# Designing a minibinder for the type IV pilus assembly protein PilZ

The target is type IV pilus assembly PilZ from Oleidesulfovibrio.

Target sequence: MDDRRRRLRVPARYAVHLEYGGSRNRALTLDLSLRGALCIAHPPLPVGAACRFLLTLAEGYELSVDAEVVRAESDETALRFTAMSPETYAHLRNMVELLAGDADGVEAEETVPFQ

Starting binder sequence: MSAIERFRRYLEEELEELEREISGADDPKEAKRAARRFFRRVQDAFEEIKEEEPDLGEELDELLVEVHQGAISAMFLPFKHIKERREEEERRRR

Structure prediction before any mutation:
């Protein structure tokens, strides 16, 4: 029941970086949710790898999300987000809501948890 | 001028307008409405280009990246400012 509202995946095309093993590599998202992302990465990261997902929202605004590779096929890398700050989560939520065409955004904005 | 260049110019103009609307917004709901109107207009224009130039898929994906990053950036900066104004106003009523 709880996976329907929190696992909304939206088509999203963001140029991001994946940081793994001291290297920062470009990747392109194919979709995005509050729980993870599907990316095109060359080469794909190994399954089980811990990495950082780095996304620039604007000049001077970069999100950093801890992630784990849960699937890697061909040039696709699927990430599960494992940790992020409350500020990062708020930005990511706004991104997902905006891209989804505000499917849940109107109701949720009045119920955002305090702190 | 190519269709891609026309779309980029249009996108820049719409982003500037969106930033002005968000900077003038008194609350987050106004800012969100402005961002949604921006996306609707830009998506409509994007679909028109896809119909005119069906062989430009990869270039259109790059444009979509610009659209997504630009709109989100324009939305977040003024939204934080509006929230801080509201919190200050609530403190003064005490």
């Amino acid at each position: 029941m709880d996976d329907r509202r929190r696992r909304l995946r939206v088509p999203a095309r963001y140029a991001v970086h994946l940081e793994y093993g001291g290297s920062r590599n470009r990747a392109l998202t194919l979709d995005l949710s509050l729980r993870g992302a599907l990316c095109i990465a060359h080469p794909p990261l190994p399954v089980g790898a811990a990495c950082r997902f780095l996304l620039t929202l604007a000049e001077g605004y970069e999100l950093s999300v801890d992630a784990e590779v849960v699937r890697a096929e061909s040039d696709e890398t699927a990430l599960r987000f494992t940790a992020m700050s409350p500020e990062t989560y708020a930005h990511l939520r706004n991104m997902v809501e905006l891209l989804a065409g505000d499917a849940d955004g109107v109701e949720a904005e009045e119920t955002v948890p305090f702190q | 001028m190519s269709a891609i260049e026309r779309f980029r110019r249009y996108l820049e103009e719409e982003l500037e307008e969106l930033e002005r609307e968000i900077s003038g917004a008194d609350d987050p709901k106004e800012a969100k409405r402005a961002a949604r109107r921006f996306f609707r207009r830009v998506q409509d224009a994007f679909e028109e280009i896809k119909e005119e130039e069906p062989d430009l898929g990869e270039e259109l994906d790059e444009l979509l990246v610009e659209v997504h990053q630009g709109a989100i950036s324009a939305m977040f900066l003024p939204f934080k400012h509006i929230k801080e104004r509201r919190e200050e106003e609530e403190r003064r009523r005490r």

Every structure and outcome here comes from computer prediction, and none is measured in an assay.

## Mutant 1

The reference, meaning the best design so far, is at first the starting binder, which has no reliably modelled placement on the target. What does A35L/H68L/F76S do, altering its second and third helices?

Prediction: Affinity is expected to decrease. The mutant's placement is also uncertain, so contacts cannot explain the result.

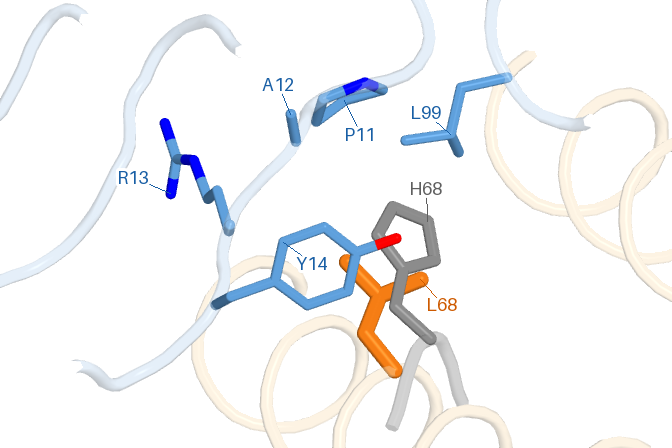
H68L near target Ala12, Arg13 and Tyr14, with the old side chain gray, the new one orange and target residues blue. Only one of the repeated predictions is pictured each time, with dashes for its possible hydrogen bonds; the description keeps to bonds found in a majority of the models.

## Mutant 2

Binder Gln69, in the third helix, has no dependable contacts to go by. How does Q69W compare?

Prediction: It underperforms in silico. The large aromatic ring brings no credible binding mode, and the cause of the loss is unclear.

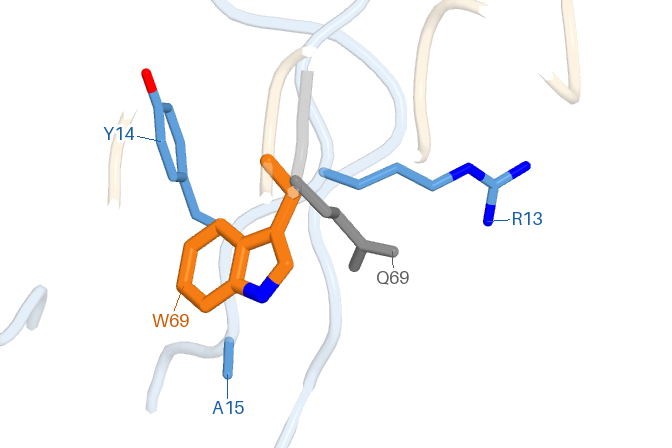
Q69W with target Arg13, Tyr14 and Ala15, the old binder laid onto the new pose.

## Mutant 3

Binder Lys32 and Phe39, in the second helix, have no established partners. What follows from K32R/F39S, which keeps a charge and removes a ring?

Prediction: This is a poorer predicted binder. Docking remains unresolved, and the starting design stays the reference.

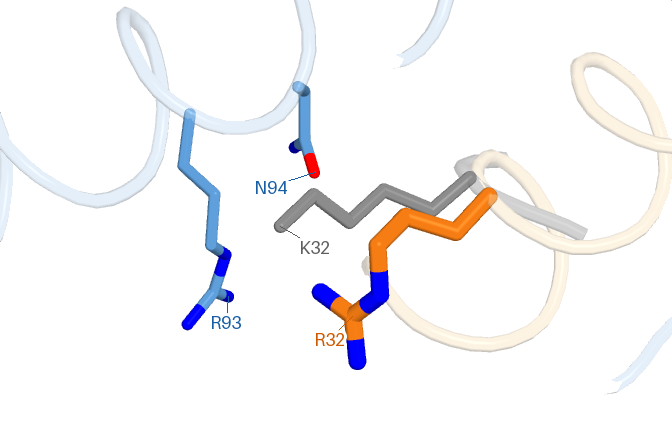
K32R with target Arg93 and Asn94, the old binder laid onto the new pose.

## Mutant 4

E48A/M75I removes a charge from the binder's second helix and puts a branched side chain in its third. Neither old residue has a trustworthy contact. How does the pair fare?

Prediction: Predicted affinity increases, and this becomes the reference. The complex now has a defined arrangement, with binder Ile75 against target Leu98 and binder Ala48 making no consistent contact. The hydrophobic pairing may help anchor the helix, though neither substitution is tested alone.

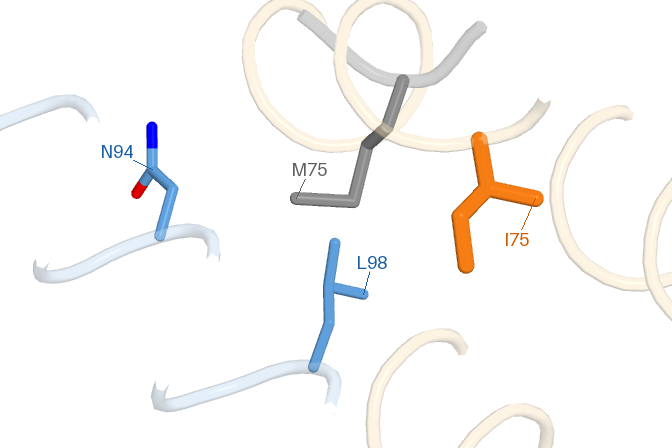
M75I with target Asn94 and Leu98.

## Mutant 5

Binder Lys80, in the third helix, rests against target His91. What is the effect of K80Q?

Prediction: The mutant is expected to be a stronger binder, and Gln80 is carried forward. It hydrogen-bonds to target His91, suggesting that a neutral amide suits this helical patch better than a long, positive side chain. Elsewhere, binder Phe39 meets target Leu98, and binder Gln69 hydrogen-bonds to the backbone of target Ala15.

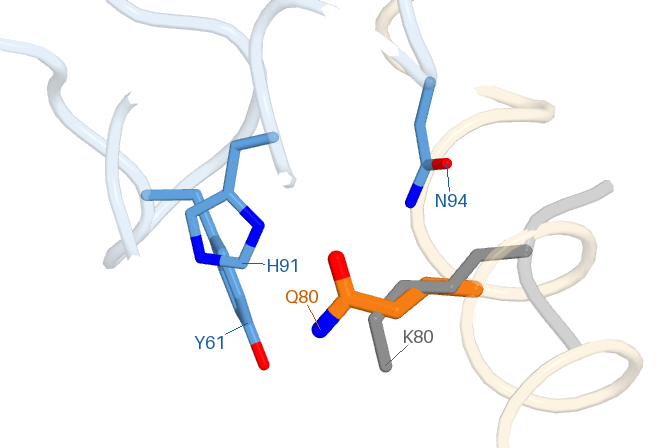
K80Q with target Tyr61, His91 and Asn94.

## Mutant 6

Binder Phe39 lies against target Leu98 and Leu99. Binder Gln69 touches target Tyr14 and bonds to the Ala15 backbone, while binder Leu77 contacts target Tyr61. What does F39R/Q69N/L77F do?

Prediction: It outperforms in silico and becomes the reference. Arg39 keeps the Leu99 contact and hydrogen-bonds to the Leu98 backbone. The shorter Asn69 retains its predecessor's interactions and also nestles against Ala15, while Phe77 spans target Ala58 and Tyr61.

The binder repositions, gaining a salt bridge from its Glu62 to target Arg26 but losing several contacts, including its His68 bond to the target Arg13 backbone. Arginine's hydrogen bonding and the broader ring at 77 may both help, but credit cannot be divided.

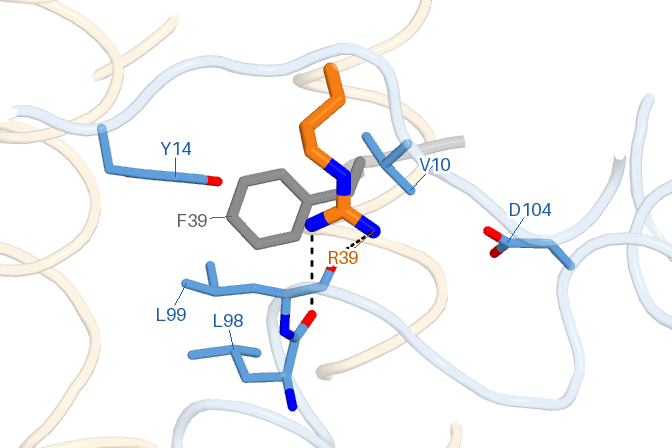
F39R with target Tyr14, Leu98 and Leu99.

## Mutant 7

Binder His68 sits against target Ala12 and Tyr14, and binder Asn69 contacts target Tyr14 and Ala15, bonding to the latter's backbone. How does the more hydrophobic H68M/N69I compare?

Prediction: There is a large predicted loss, and the binder can no longer be placed reliably. Isoleucine's side chain cannot hydrogen-bond to Ala15, a plausible cause, although losing the histidine may also matter.

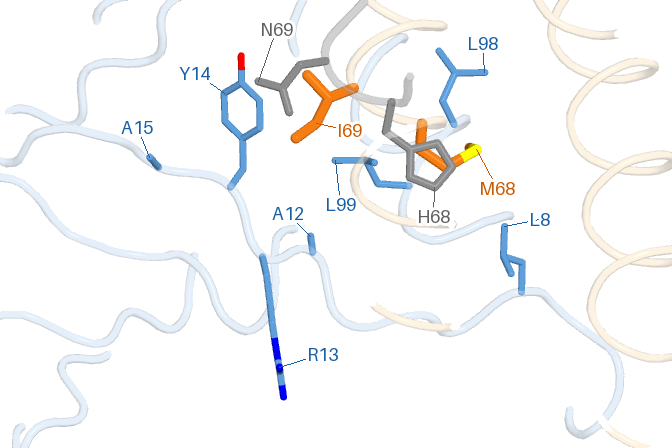
H68M/N69I with target Ala12, Arg13, Tyr14 and Ala15.

## Mutant 8

Binder Glu53 is in a loop with no lasting target contact, while binder Ile72 lies among target Tyr14, Leu55, Leu57 and Leu99. What comes of E53Y/I72L?

Prediction: The result is a better predicted binder, and both substitutions are kept. Leu72 holds on to Tyr14 and Leu99, exchanging Leu55 and Leu57 for target Met95. Tyr53 forms no persistent contact. Leucine may fit this hydrophobic patch better, and it generally favors helices more than isoleucine does, but an indirect effect of Tyr53 is possible.

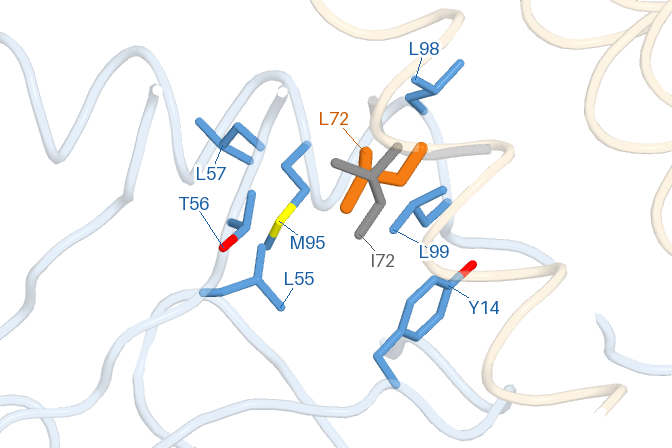
I72L with target Tyr14, Leu55, Leu57, Met95 and Leu99.

## Mutant 9

Binder Val65 contacts target Ala15 and Leu28, and binder Phe77 covers target Ala58 and Tyr61. Binder Lys83 bonds to target Asn94 and forms a salt bridge with Glu97, though it lies near the like-charged Arg93. What does V65T/F77V/K83Y do?

Prediction: Predicted affinity falls sharply. The binder shifts, Thr65 trades Leu28 for Tyr14, and Val77 loses steady contact. Tyr83 touches Asn94 and hydrogen-bonds to Glu97, but that target residue loses its salt bridges to binder positions 83 and 32. Reduced hydrophobic coverage and charge pairing probably outweigh the new bonds formed elsewhere.

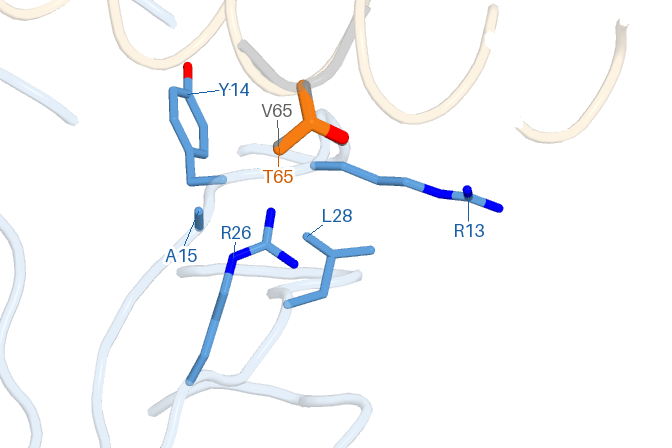
V65T with target Tyr14, Ala15, Arg26 and Leu28.

## Mutant 10

Binder Ser73 only grazes the target strand at Thr56, Leu57 and Ala58. How does S73F fare?

Prediction: It is expected to be a much weaker binder. Phe73 does press against that strand, but the pose moves. Despite some new contacts, binder Phe76 parts from target Asn94 and Met95, and binder Gln80 loses its bond to Asn94. The ring probably needs more room than is available and displaces the helix.

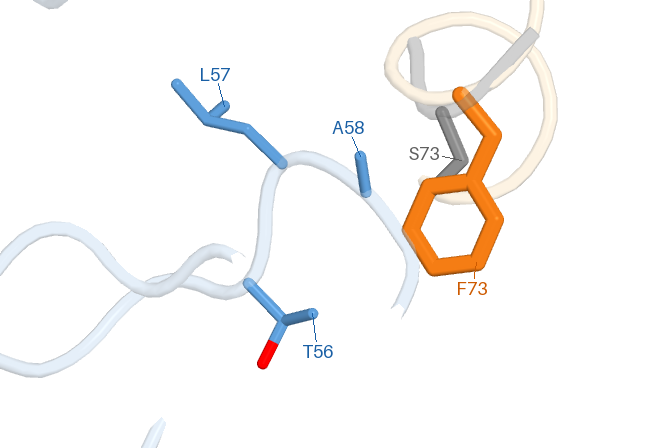
S73F with target Thr56, Leu57 and Ala58.

## Mutant 11

Binder Lys32 lies along target Glu97 and forms a salt bridge with it, while binder His68 meets target Ala12 and Tyr14. What is the effect of K32L/H68Q?

Prediction: Affinity is predicted to decrease. Leu32 touches target Glu97, Leu98 and Gly101 but cannot pair charges, and Gln68 keeps only Tyr14. Binder Arg39 loses its Leu98 backbone bond and its Leu99 contact. New polar links from binder Lys29 and Arg36 to target Asp104 and Gly101, respectively, apparently fail to compensate.

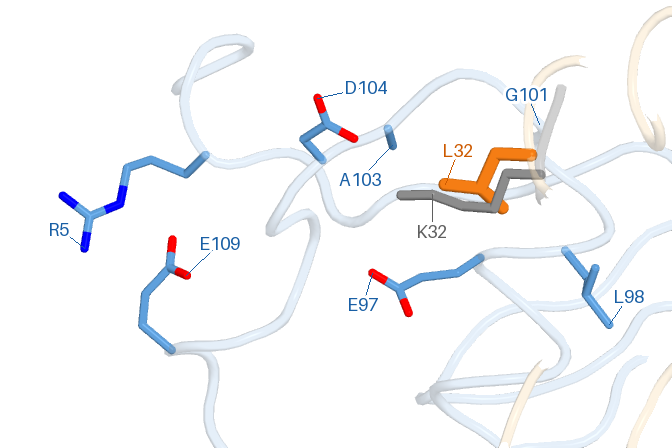
K32L with target Glu97, Leu98, Gly101 and Asp104.

## Mutant 12

Binder His68 and Asn69 together cover target Ala12, Tyr14 and Ala15, with Asn69 bonded to the Ala15 backbone. What follows from H68Q/N69H?

Prediction: The mutant underperforms by a wide margin in silico. Gln68 merely brushes target Arg13 and Tyr14. His69 still touches Tyr14 but bonds to the backbone of target Thr56 instead, and the salt bridge from binder Glu62 to target Arg26 disappears. Mutant 11 also carries H68Q and loses less, which hints that Asn69 matters, although the accompanying substitutions differ.

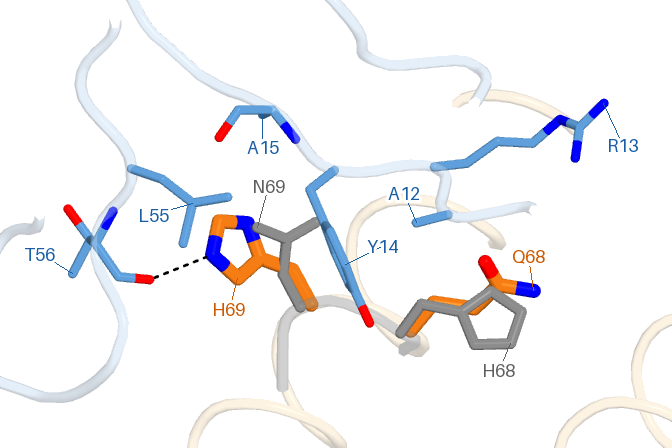
H68Q/N69H with target Arg13, Tyr14, Ala15 and Thr56.

## Mutant 13

Binder Asn69 bonds to the target Ala15 backbone, and binder Leu72 contacts target Tyr14, Met95 and Leu99. How does N69D/L72A compare?

Prediction: Expected affinity drops steeply, and no dependable binding mode remains. Aspartate resembles asparagine in shape but is charged and lacks its hydrogen-bond donor, while alanine probably leaves the hydrophobic patch underfilled. Either could be responsible.

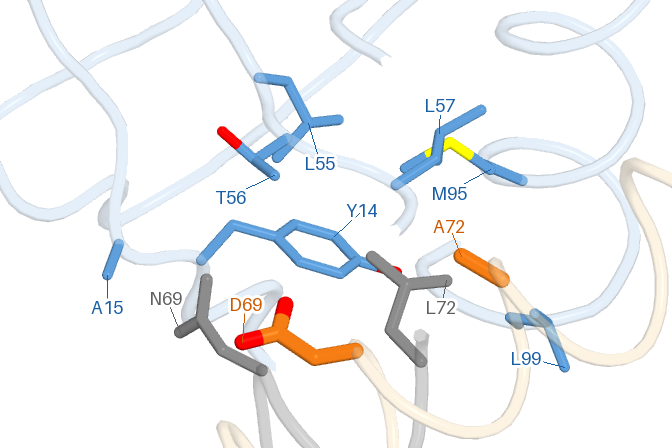
N69D/L72A with target Tyr14, Ala15, Met95 and Leu99.

## Mutant 14

Binder Glu62 pairs with target Arg26, binder Asn69 bonds to target Ala15, and binder Phe76 sits among target Leu57, His91, Asn94 and Met95. What does E62D/N69F/F76W do?

Prediction: This is a far poorer predicted binder, with an uncertain placement. Phe69 cannot make the side-chain hydrogen bond, Asp62 has less reach, and Trp76 may crowd its neighbors. Their separate effects are unknown.

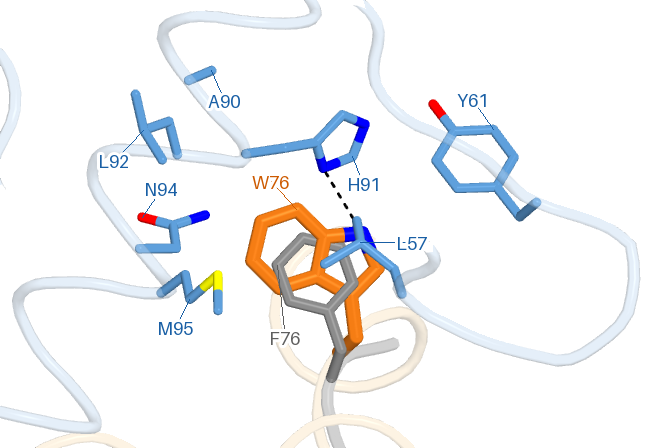
F76W with target Leu57, His91, Asn94 and Met95.

## Mutant 15

Binder Glu62 forms a salt bridge with target Arg26, binder Ser73 skims target Thr56 to Ala58, and binder Gln80 hydrogen-bonds to target His91 and Asn94. What comes of E62I/S73L/Q80L?

Prediction: The predicted loss is large, and docking becomes unreliable. Hydrophobic side chains at 62 and 80 cannot reproduce those polar interactions, and Leu73 may be too bulky, as Phe73 appears to be.

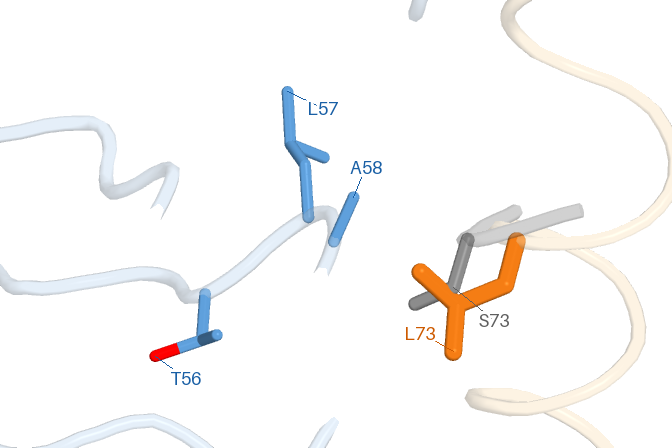
S73L with target Thr56, Leu57 and Ala58.

## Mutant 16

Binder Phe76 contacts target Leu57, His91, Asn94 and Met95. How does F76L fare?

Prediction: The mutant is expected to bind more weakly. Leu76 reaches the same residues, but the binder shifts. Some contacts form, while binder His68 leaves target Ala12, binder Phe77 leaves target Ala58, and binder Gln80 loses its bond to target Asn94. The phenylalanine ring probably fills this site in a way that keeps the other contacts aligned.

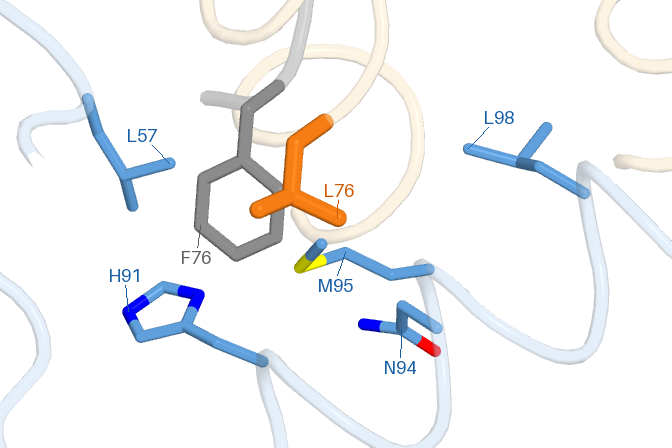
F76L with target Leu57, His91, Asn94 and Met95.

## What the predictions favor

The best design is mutant 8, carrying F39R, E48A, E53Y, Q69N, I72L, M75I, L77F and K80Q. It is a far better predicted binder than the start, with a confidently modelled interface.

Final binder sequence: MSAIERFRRYLEEELEELEREISGADDPKEAKRAARRFRRRVQDAFEAIKEEYPDLGEELDELLVEVHNGALSAIFFPFQHIKERREEEERRRR

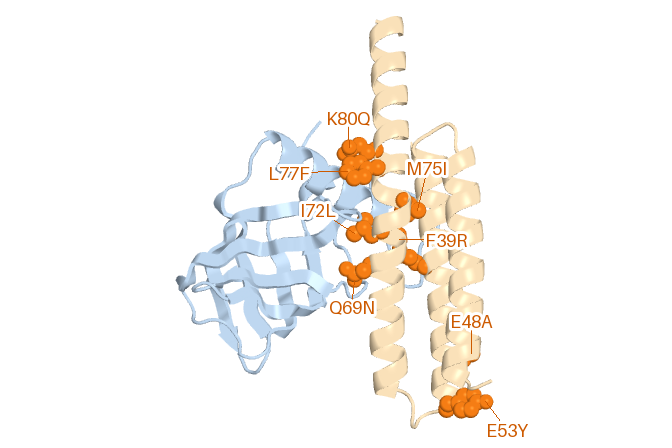
The final complex, with the target pale blue, the binder pale orange and side chains that differ from the start as orange spheres.

The predictions favor a hydrophobic face on the binder's third helix: Leu72 against target Tyr14, Met95 and Leu99, Ile75 against Leu98, Phe76 between Leu57 and the helix bearing His91 and Met95, and Phe77 against Ala58 and Tyr61. Binder Val65, His68 and the untested Phe79 extend this surface.

Around it, they favor matched polar groups. Amides at binder positions 69 and 80 bond, respectively, to the target Ala15 backbone and to His91 and Asn94. Binder Arg39 bonds to the target backbone from Leu98 to Ala100, binder Glu62 pairs with target Arg26, and binder Lys32 and Lys83 pair with target Glu97.

They disfavor bulk at binder position 73, smaller side chains at 72, 76 or 77, and replacing His68, the amide at 69 or the salt-bridging residues. Among these, only S73F and F76L are tested alone against a well-defined complex, so the rest is more tentative.